Researcher: How does a binder hold a surface where greasy side chains sit right beside acidic and basic ones? The target is a winged helix-turn-helix transcriptional regulator from Mumia, possibly just one domain of it, and the binder is an 84-residue minibinder.

Target: MRDVSDHDPAPEDESVVDPRSSSATSTTSIEAWAKVFDLMSDPTRLRLLLRIHFAGPIRVSDLADQTGIREGTVSQALRVLRAAEAVSTERDGRSIYYSLADPVIHDLLHRLVGDDPHAR

Starting binder: LPLIPYEILSVYILGDELRIFLRVTVDSREEVEEAIERVGEQIIEEYGEERVVGVIALARKVKNGVEVNILFKLKLTEEQRLQQ

Backbone model:
């Protein structure tokens, strides 16, 4: 019985199939999932992401008021979210406003709340 | 219609939909809506209009322009459903 010296042939021609497709289905997808899960695992960050989803663009003081979370805690969580590119900032006068910047996170937040409660 | 280059950042399945996360960079915010439209036309041409069930596009300023992050949501093909 021959066997089975098969290791499955290594995927030798991955770069030939379709560089865009190969790149999109590689470790980048796993890293993207891991980043999202890590960010959303913290209840403070998740609450802020949901509030920004519904009320953004929004500034820190309004986030603190609307979530009941101390402004210092909000600011610290936003630094993490911005470093991960989950949110972005824009100045309008003296104020800095936060908005979602990652459509993967946007899509997951929408799925977490189900259908848009305002769509009825 | 002019094609616009984009970079695919990830492709994955969530629920019963295929997601394609891609990015295009434009020079200014005034170009963002046109860029989204052109990429959408390219996606529709490649996959078919009936497969496209949604799109989320978010833009942010970067050092040399505006980064437009776009997530297309597509119906799965039968083969893709069987792989789940």
């Amino acid at each position: 019985m021959r066997d089975v010296s098969d290791h499955d042939p290594a995927p030798e021609d991955e770069s030939v199939v379709d560089p865009r497709s190969s790149s999109a289905t590689s470790t980048t997808s796993i890293e993207a999932w891991a980043k999202v899960f890590d960010l959303m695992s913290d209840p403070t960050r998740l609450r802020l992401l949901l509030r920004i989803h519904f009320a953004g663009p929004i500034r820190v003081s309004d986030l603190a008021d609307q979530t009941g979370i101390r402004e210092g805690t909000v600011s610290q969580a936003l630094r993490v979210l911005r470093a991960a590119e989950a949110v972005s900032t824009e100045r309008d006068g003296r104020s800095i406003y936060y908005s979602l910047a990652d459509p993967v996170i946007h899509d997951l937040l929408h799925r977490l709340v189900g259908d848009d409660p305002h769509a009825r | 219609l002019p094609l616009i280059p984009y970079e695919i950042l990830s492709v994955y399945i969530l629920g019963d939909e295929l997601r394609i996360f891609l990015r295009v960079t434009v020079d200014s915010r005034e170009e963002v809506e046109e860029a989204i439209e052109r990429v959408g036309e390219q996606i529709i041409e490649e996959y078919g209009e009936e497969r496209v069930v949604g799109v989320i596009a978010l833009a942010r300023k970067v050092k040399n322009g505006v980064e437009v992050n776009i997530l297309f949501k597509l119906k799965l093909t039968e083969e893709q459903r069987l792989q789940q």

Modeller: It has to cover the nonpolar patch while accommodating the charges around it. The starting design lays a sheet across the target's W33, P103 and V104, with target residues E85, E90, D107 and R111 nearby. All structures and binding outcomes here are computed, with no experiment behind them. Each candidate is compared with the parent, the best design up to that point.

Researcher: Is R60Y, in the binder's third strand, likely to be harmful to binding?

Modeller: Yes, likely very harmful. In the parent, R60 forms a salt bridge with the target's E85 and rests against S88. With tyrosine, the candidate has no reliable placement on the target. A neutral ring cannot replace that charge pairing, which may be the reason.

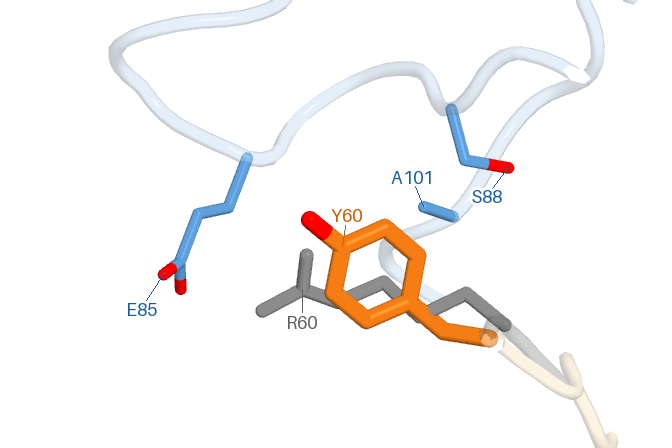
R60Y laid onto the parent's pose, with the old side chain gray, the new one orange, and target residues E85, S88 and A101 blue. Each close-up shows one of several predicted models, with close polar atoms joined by dashes; the discussion ignores those that don't recur across predictions.

Researcher: How would you categorise Q80E: affinity-enhancing, affinity-reducing or affinity-neutral?

Modeller: Affinity-neutral, by prediction. This position is in the binder's second helix, and neither glutamine nor glutamate keeps steady contact with the target. The pose shifts, but the added charge seems too remote to matter. The parent stays.

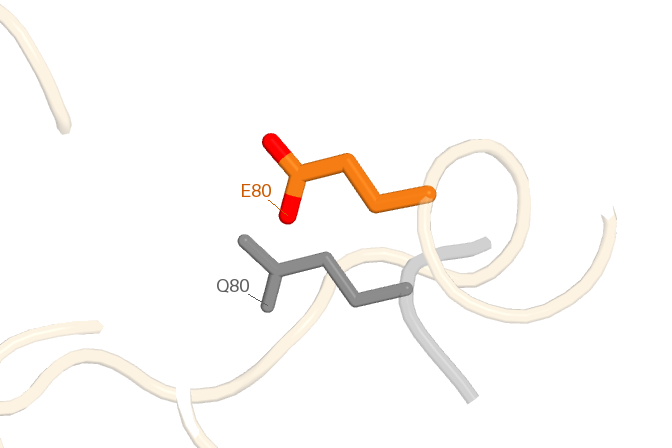
Q80E, with no target residue close enough to be drawn.

Researcher: Does R19K, in the second strand, leave binding intact?

Modeller: Yes, and it is predicted to improve it greatly. Both arginine and lysine form a salt bridge with the target's D107 while lying close to its like-charged R111. The pose shifts, but these unchanged partners don't explain the gain. Lysine's smaller charged group may simply fit better between them. This candidate becomes the parent.

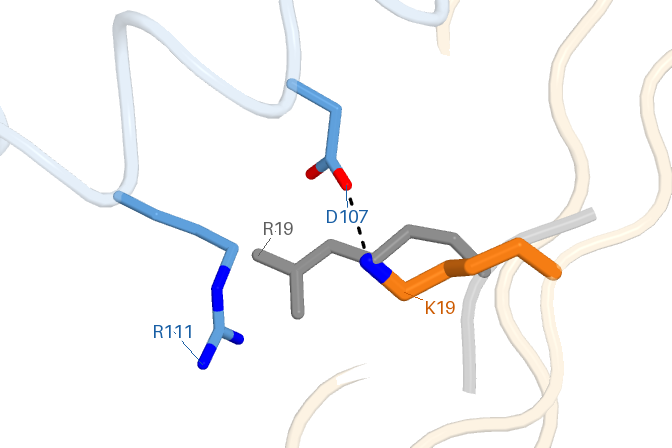
R19K with target residues D107 and R111.

Researcher: Does R60K hurt the binder's binding?

Modeller: No, predicted binding is essentially unchanged. The pose moves, yet lysine keeps the salt bridge to the target's E85 and the contact with S88. Set beside the tyrosine result, this suggests that a positive charge on a flexible chain matters more than arginine's particular shape. The parent keeps R60.

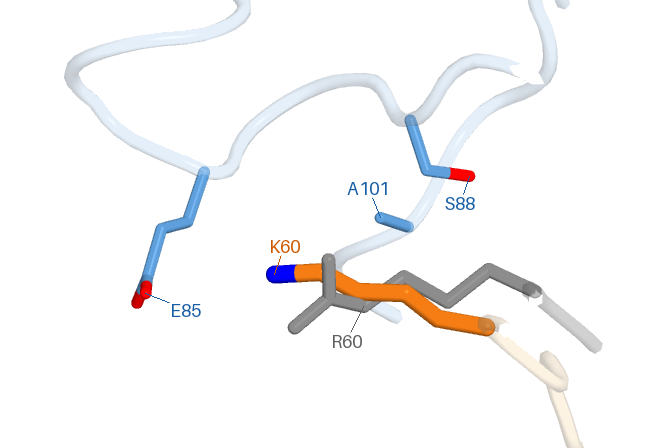
R60K with target residues E85, S88 and A101.

Researcher: Is L58S, in the third strand, likely to be harmful?

Modeller: Yes, likely severely so. The parent's L58 lies against the target's L100, A101, D102, P103 and H106, where a loop runs into a helix. The serine candidate finds no convincing docked position. A small polar side chain probably leaves uncovered the surface that leucine buries.

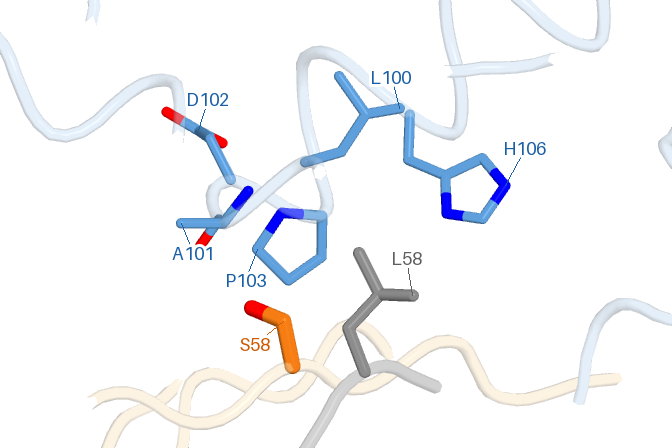
L58S with target residues L100, A101, D102, P103 and H106.

Researcher: Where does L14F, in the first strand, fall: enhancing, reducing or neutral?

Modeller: Neutral for predicted affinity. The parent's L14 leans on the target's R111, whose long hydrocarbon stem can support nonpolar contact. Phenylalanine keeps that and reaches the target's L108 in a shifted pose. The extra reach brings no clear benefit, so L14 stays.

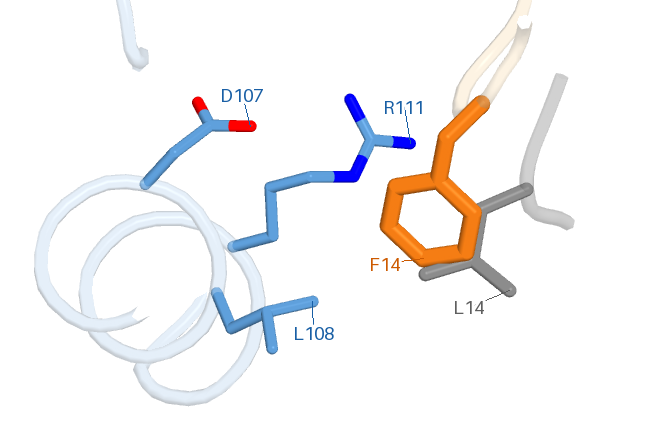
L14F with target residues D107, L108 and R111.

Researcher: Does N69Y, in the fourth strand, leave binding intact?

Modeller: No, it is expected to impair binding badly. N69 makes a hydrogen bond to the backbone of the target's A101 and touches P103. With tyrosine, the complex cannot be placed with confidence. A short amide suits a close approach to backbone, and the bulky ring plausibly both loses that bond and crowds the spot.

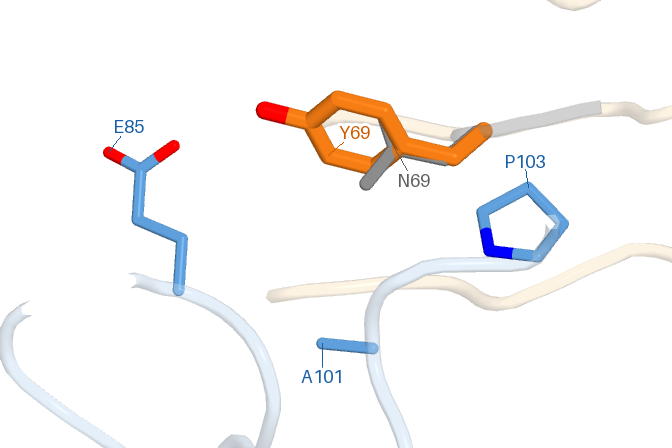
N69Y laid onto the parent's pose, with target residues E85, A101 and P103.

Researcher: Does R60E hurt binding?

Modeller: Yes, it hurts predicted binding greatly, and no dependable pose emerges. Where arginine pairs with the target's E85, glutamate would set one acid against another. With lysine tolerated and tyrosine not, the simplest reading is that this position needs a positive charge.

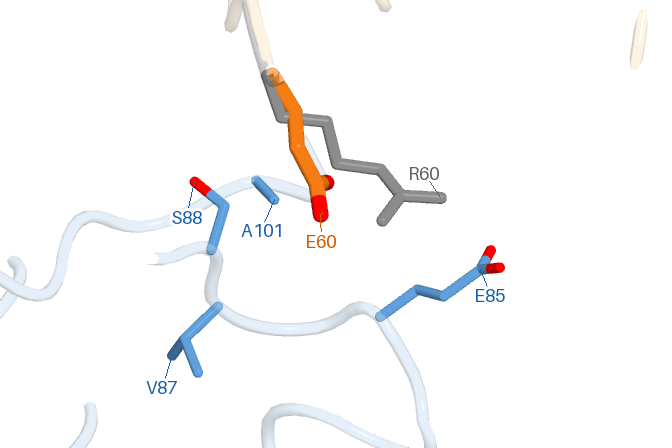
R60E laid onto the parent's pose, with target residues E85, V87, S88 and A101.

Researcher: Is I8V, in the first strand, likely to be harmful?

Modeller: No, likely neutral. I8 touches the target's R20 and A24 in the starting design, but has no lasting contact in the current parent. Valine just grazes the target's V16, and in the shifted pose the binder's Y47 meets the target's P19. These contacts near the target's N-terminus appear to add little, and the edit is not kept.

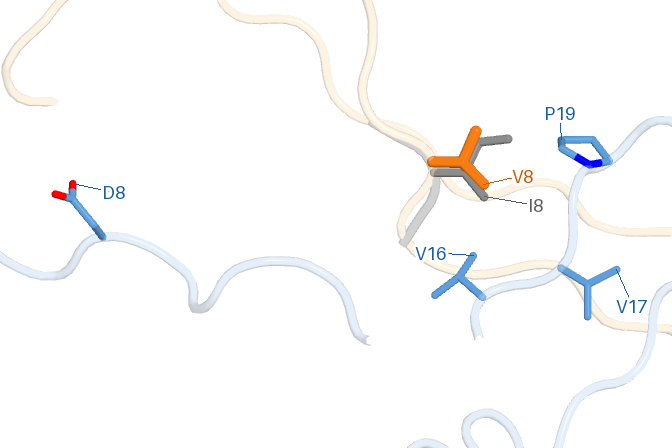
I8V with target residues D8, V16, V17 and P19.

Researcher: How would you categorise S10W, in the same strand?

Modeller: Affinity-enhancing, according to the prediction. Serine only brushes the target's T28. In an adjusted pose, tryptophan makes a hydrogen bond to the target's S29 and lies against S29, A32, W33 and V104. Its broad ring probably helps by covering nonpolar surface that serine cannot reach, while still offering a polar group. This candidate becomes the parent, carrying both R19K and S10W.

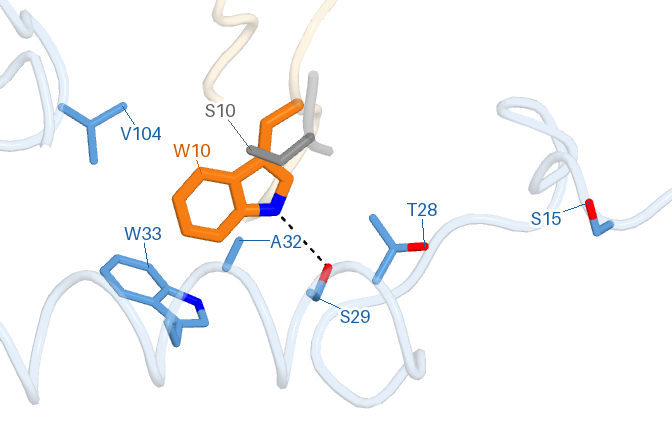
S10W with target residues S15, T28, S29, A32, W33 and V104.

Researcher: Does K19A leave binding intact?

Modeller: No, it impairs modelled binding severely, leaving the binder without a well-defined placement. Alanine removes the like charge near the target's R111, but also the salt bridge to D107. The attraction apparently counts for more than the repulsion.

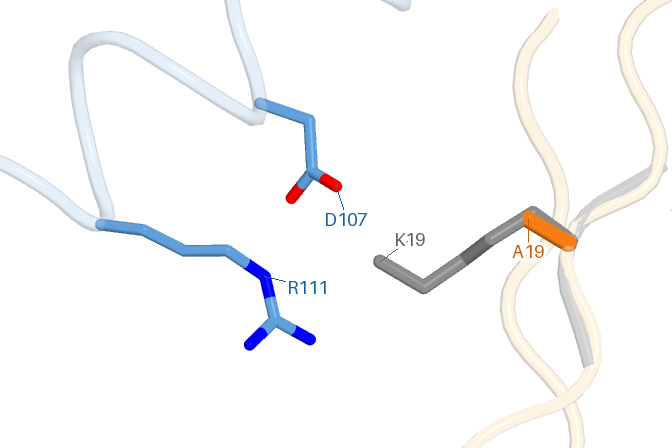
K19A laid onto the parent's pose, with target residues D107 and R111.

Researcher: Does L14V hurt binding?

Modeller: Yes, it is predicted to hurt. The pose shifts, and valine touches the target's W33 instead of R111. Leucine and phenylalanine both reach R111, so the shorter, branched valine may lack the length this position needs. The parent keeps leucine.

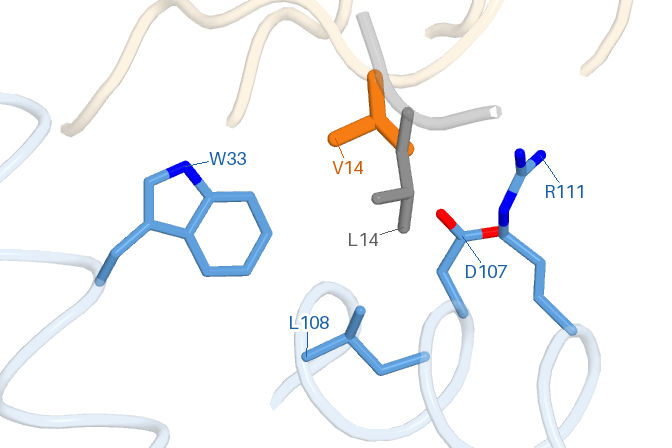
L14V with target residues W33, D107, L108 and R111.

Researcher: Is F21A, in the second strand, likely to be harmful?

Modeller: Yes, likely very harmful. F21 covers the target's P103 and V104, whereas alanine makes only glancing contact with V104. The pose changes, and the binder's L58 also loses the target's H106. Removing the ring seems to leave a gap over the nonpolar patch and unsettle the packing beyond it.

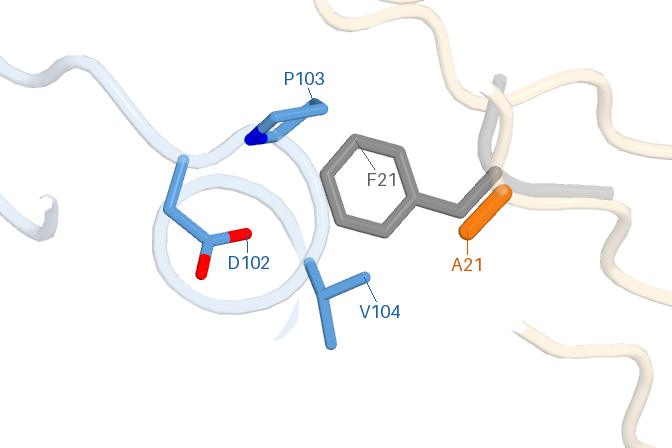
F21A with target residues D102, P103 and V104.

Researcher: Is I56A, in the third strand, enhancing, reducing or neutral?

Modeller: Strongly affinity-reducing, as computed. Isoleucine sits against the target's P103, H106 and D107, while alanine only skims P103 and H106. Again the pose moves and the binder's L58 comes away from H106. That suggests these hydrophobic side chains support one another in seating the sheet against the helix.

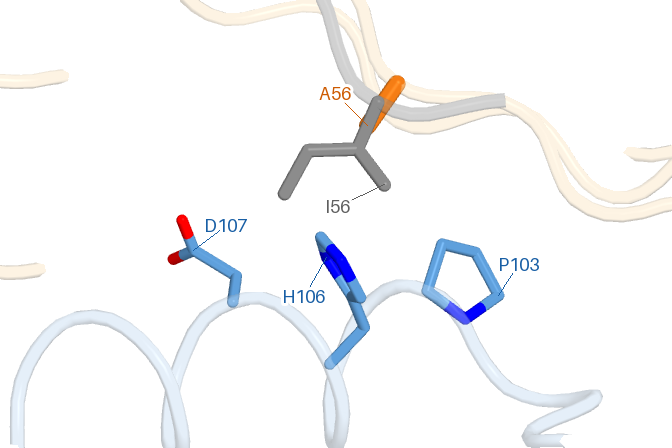
I56A with target residues P103, H106 and D107.

Researcher: Does K19W leave binding intact?

Modeller: No, a large loss is predicted, with no trustworthy arrangement of the complex. Tryptophan offers bulk but cannot replace lysine's salt bridge with the target's D107. Since small and large neutral residues both fare badly, the missing charge is the likeliest common cause.

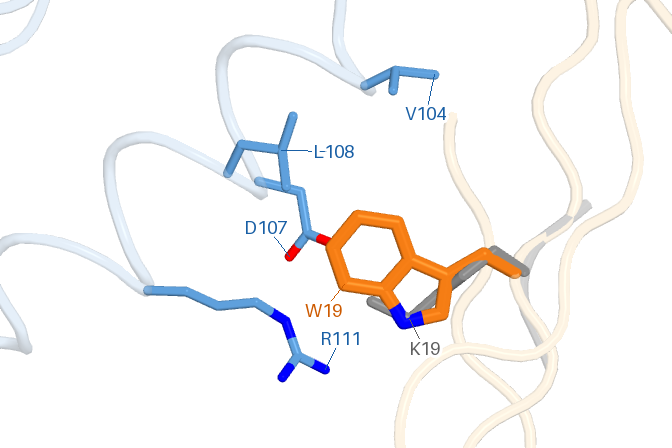
K19W laid onto the parent's pose, with target residues V104, D107, L108 and R111.

Researcher: Does L14K hurt binding?

Modeller: Yes, it is expected to hurt a great deal, and the docking becomes uncertain. Leucine presents a nonpolar surface to the target's R111. Lysine has the length, but would bring a positive charge beside that arginine, close to the binder's own K19. Together with phenylalanine and valine, this suggests the position needs both reach and hydrophobic character.

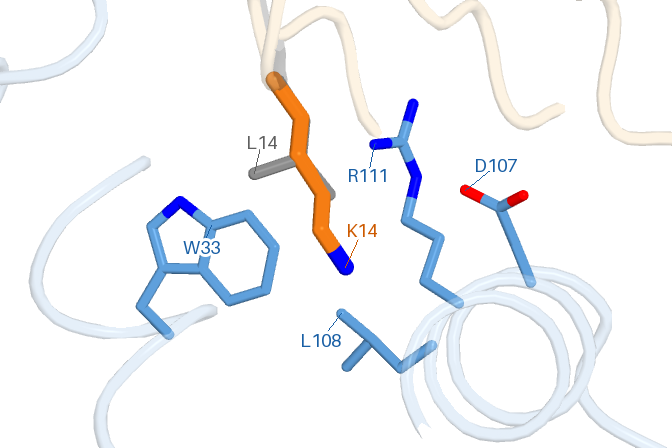
L14K laid onto the parent's pose, with target residues W33, D107, L108 and R111.

Researcher: Which design comes out best overall?

Modeller: The one carrying R19K and S10W. Its predicted binding is far better than the starting design's, and its interface is modelled with confidence.

Final binder: LPLIPYEILWVYILGDELKIFLRVTVDSREEVEEAIERVGEQIIEEYGEERVVGVIALARKVKNGVEVNILFKLKLTEEQRLQQ

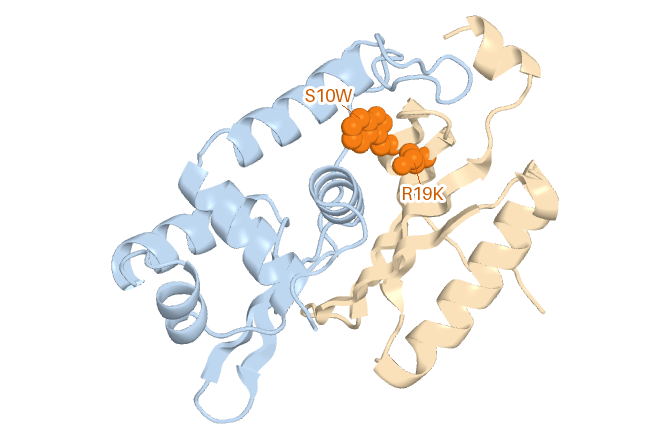
The whole final complex, with the target pale blue, the binder pale orange, and the side chains changed by R19K and S10W as orange spheres.

Researcher: So what does this target want from a binder?

Modeller: The predictions favor a sheet with substantial hydrophobic side chains over the target's P103, V104 and H106, supplied by the binder's F21, I56 and L58. They favor extending that cover toward the target's A32 and W33 with tryptophan at binder position 10. Position 14 suits leucine or phenylalanine against the target's R111, and position 69 suits a compact hydrogen-bonding asparagine beside the target's A101 backbone.

Around that patch, they favor positive charges facing the target's acids: lysine in preference to arginine at binder position 19 for D107, and either at position 60 for E85. The binder's Y12 and L71 add packing, and its R23, R29 and K73 pair with the target's E85, E90 and D107 respectively, though no edit tests their importance.

The changes to avoid, by these predictions, are shrinking the binder's hydrophobic contact residues, removing the positive charge at 19 or 60, putting a bulky ring at 69, and placing a positive charge at 14 beside the target's R111.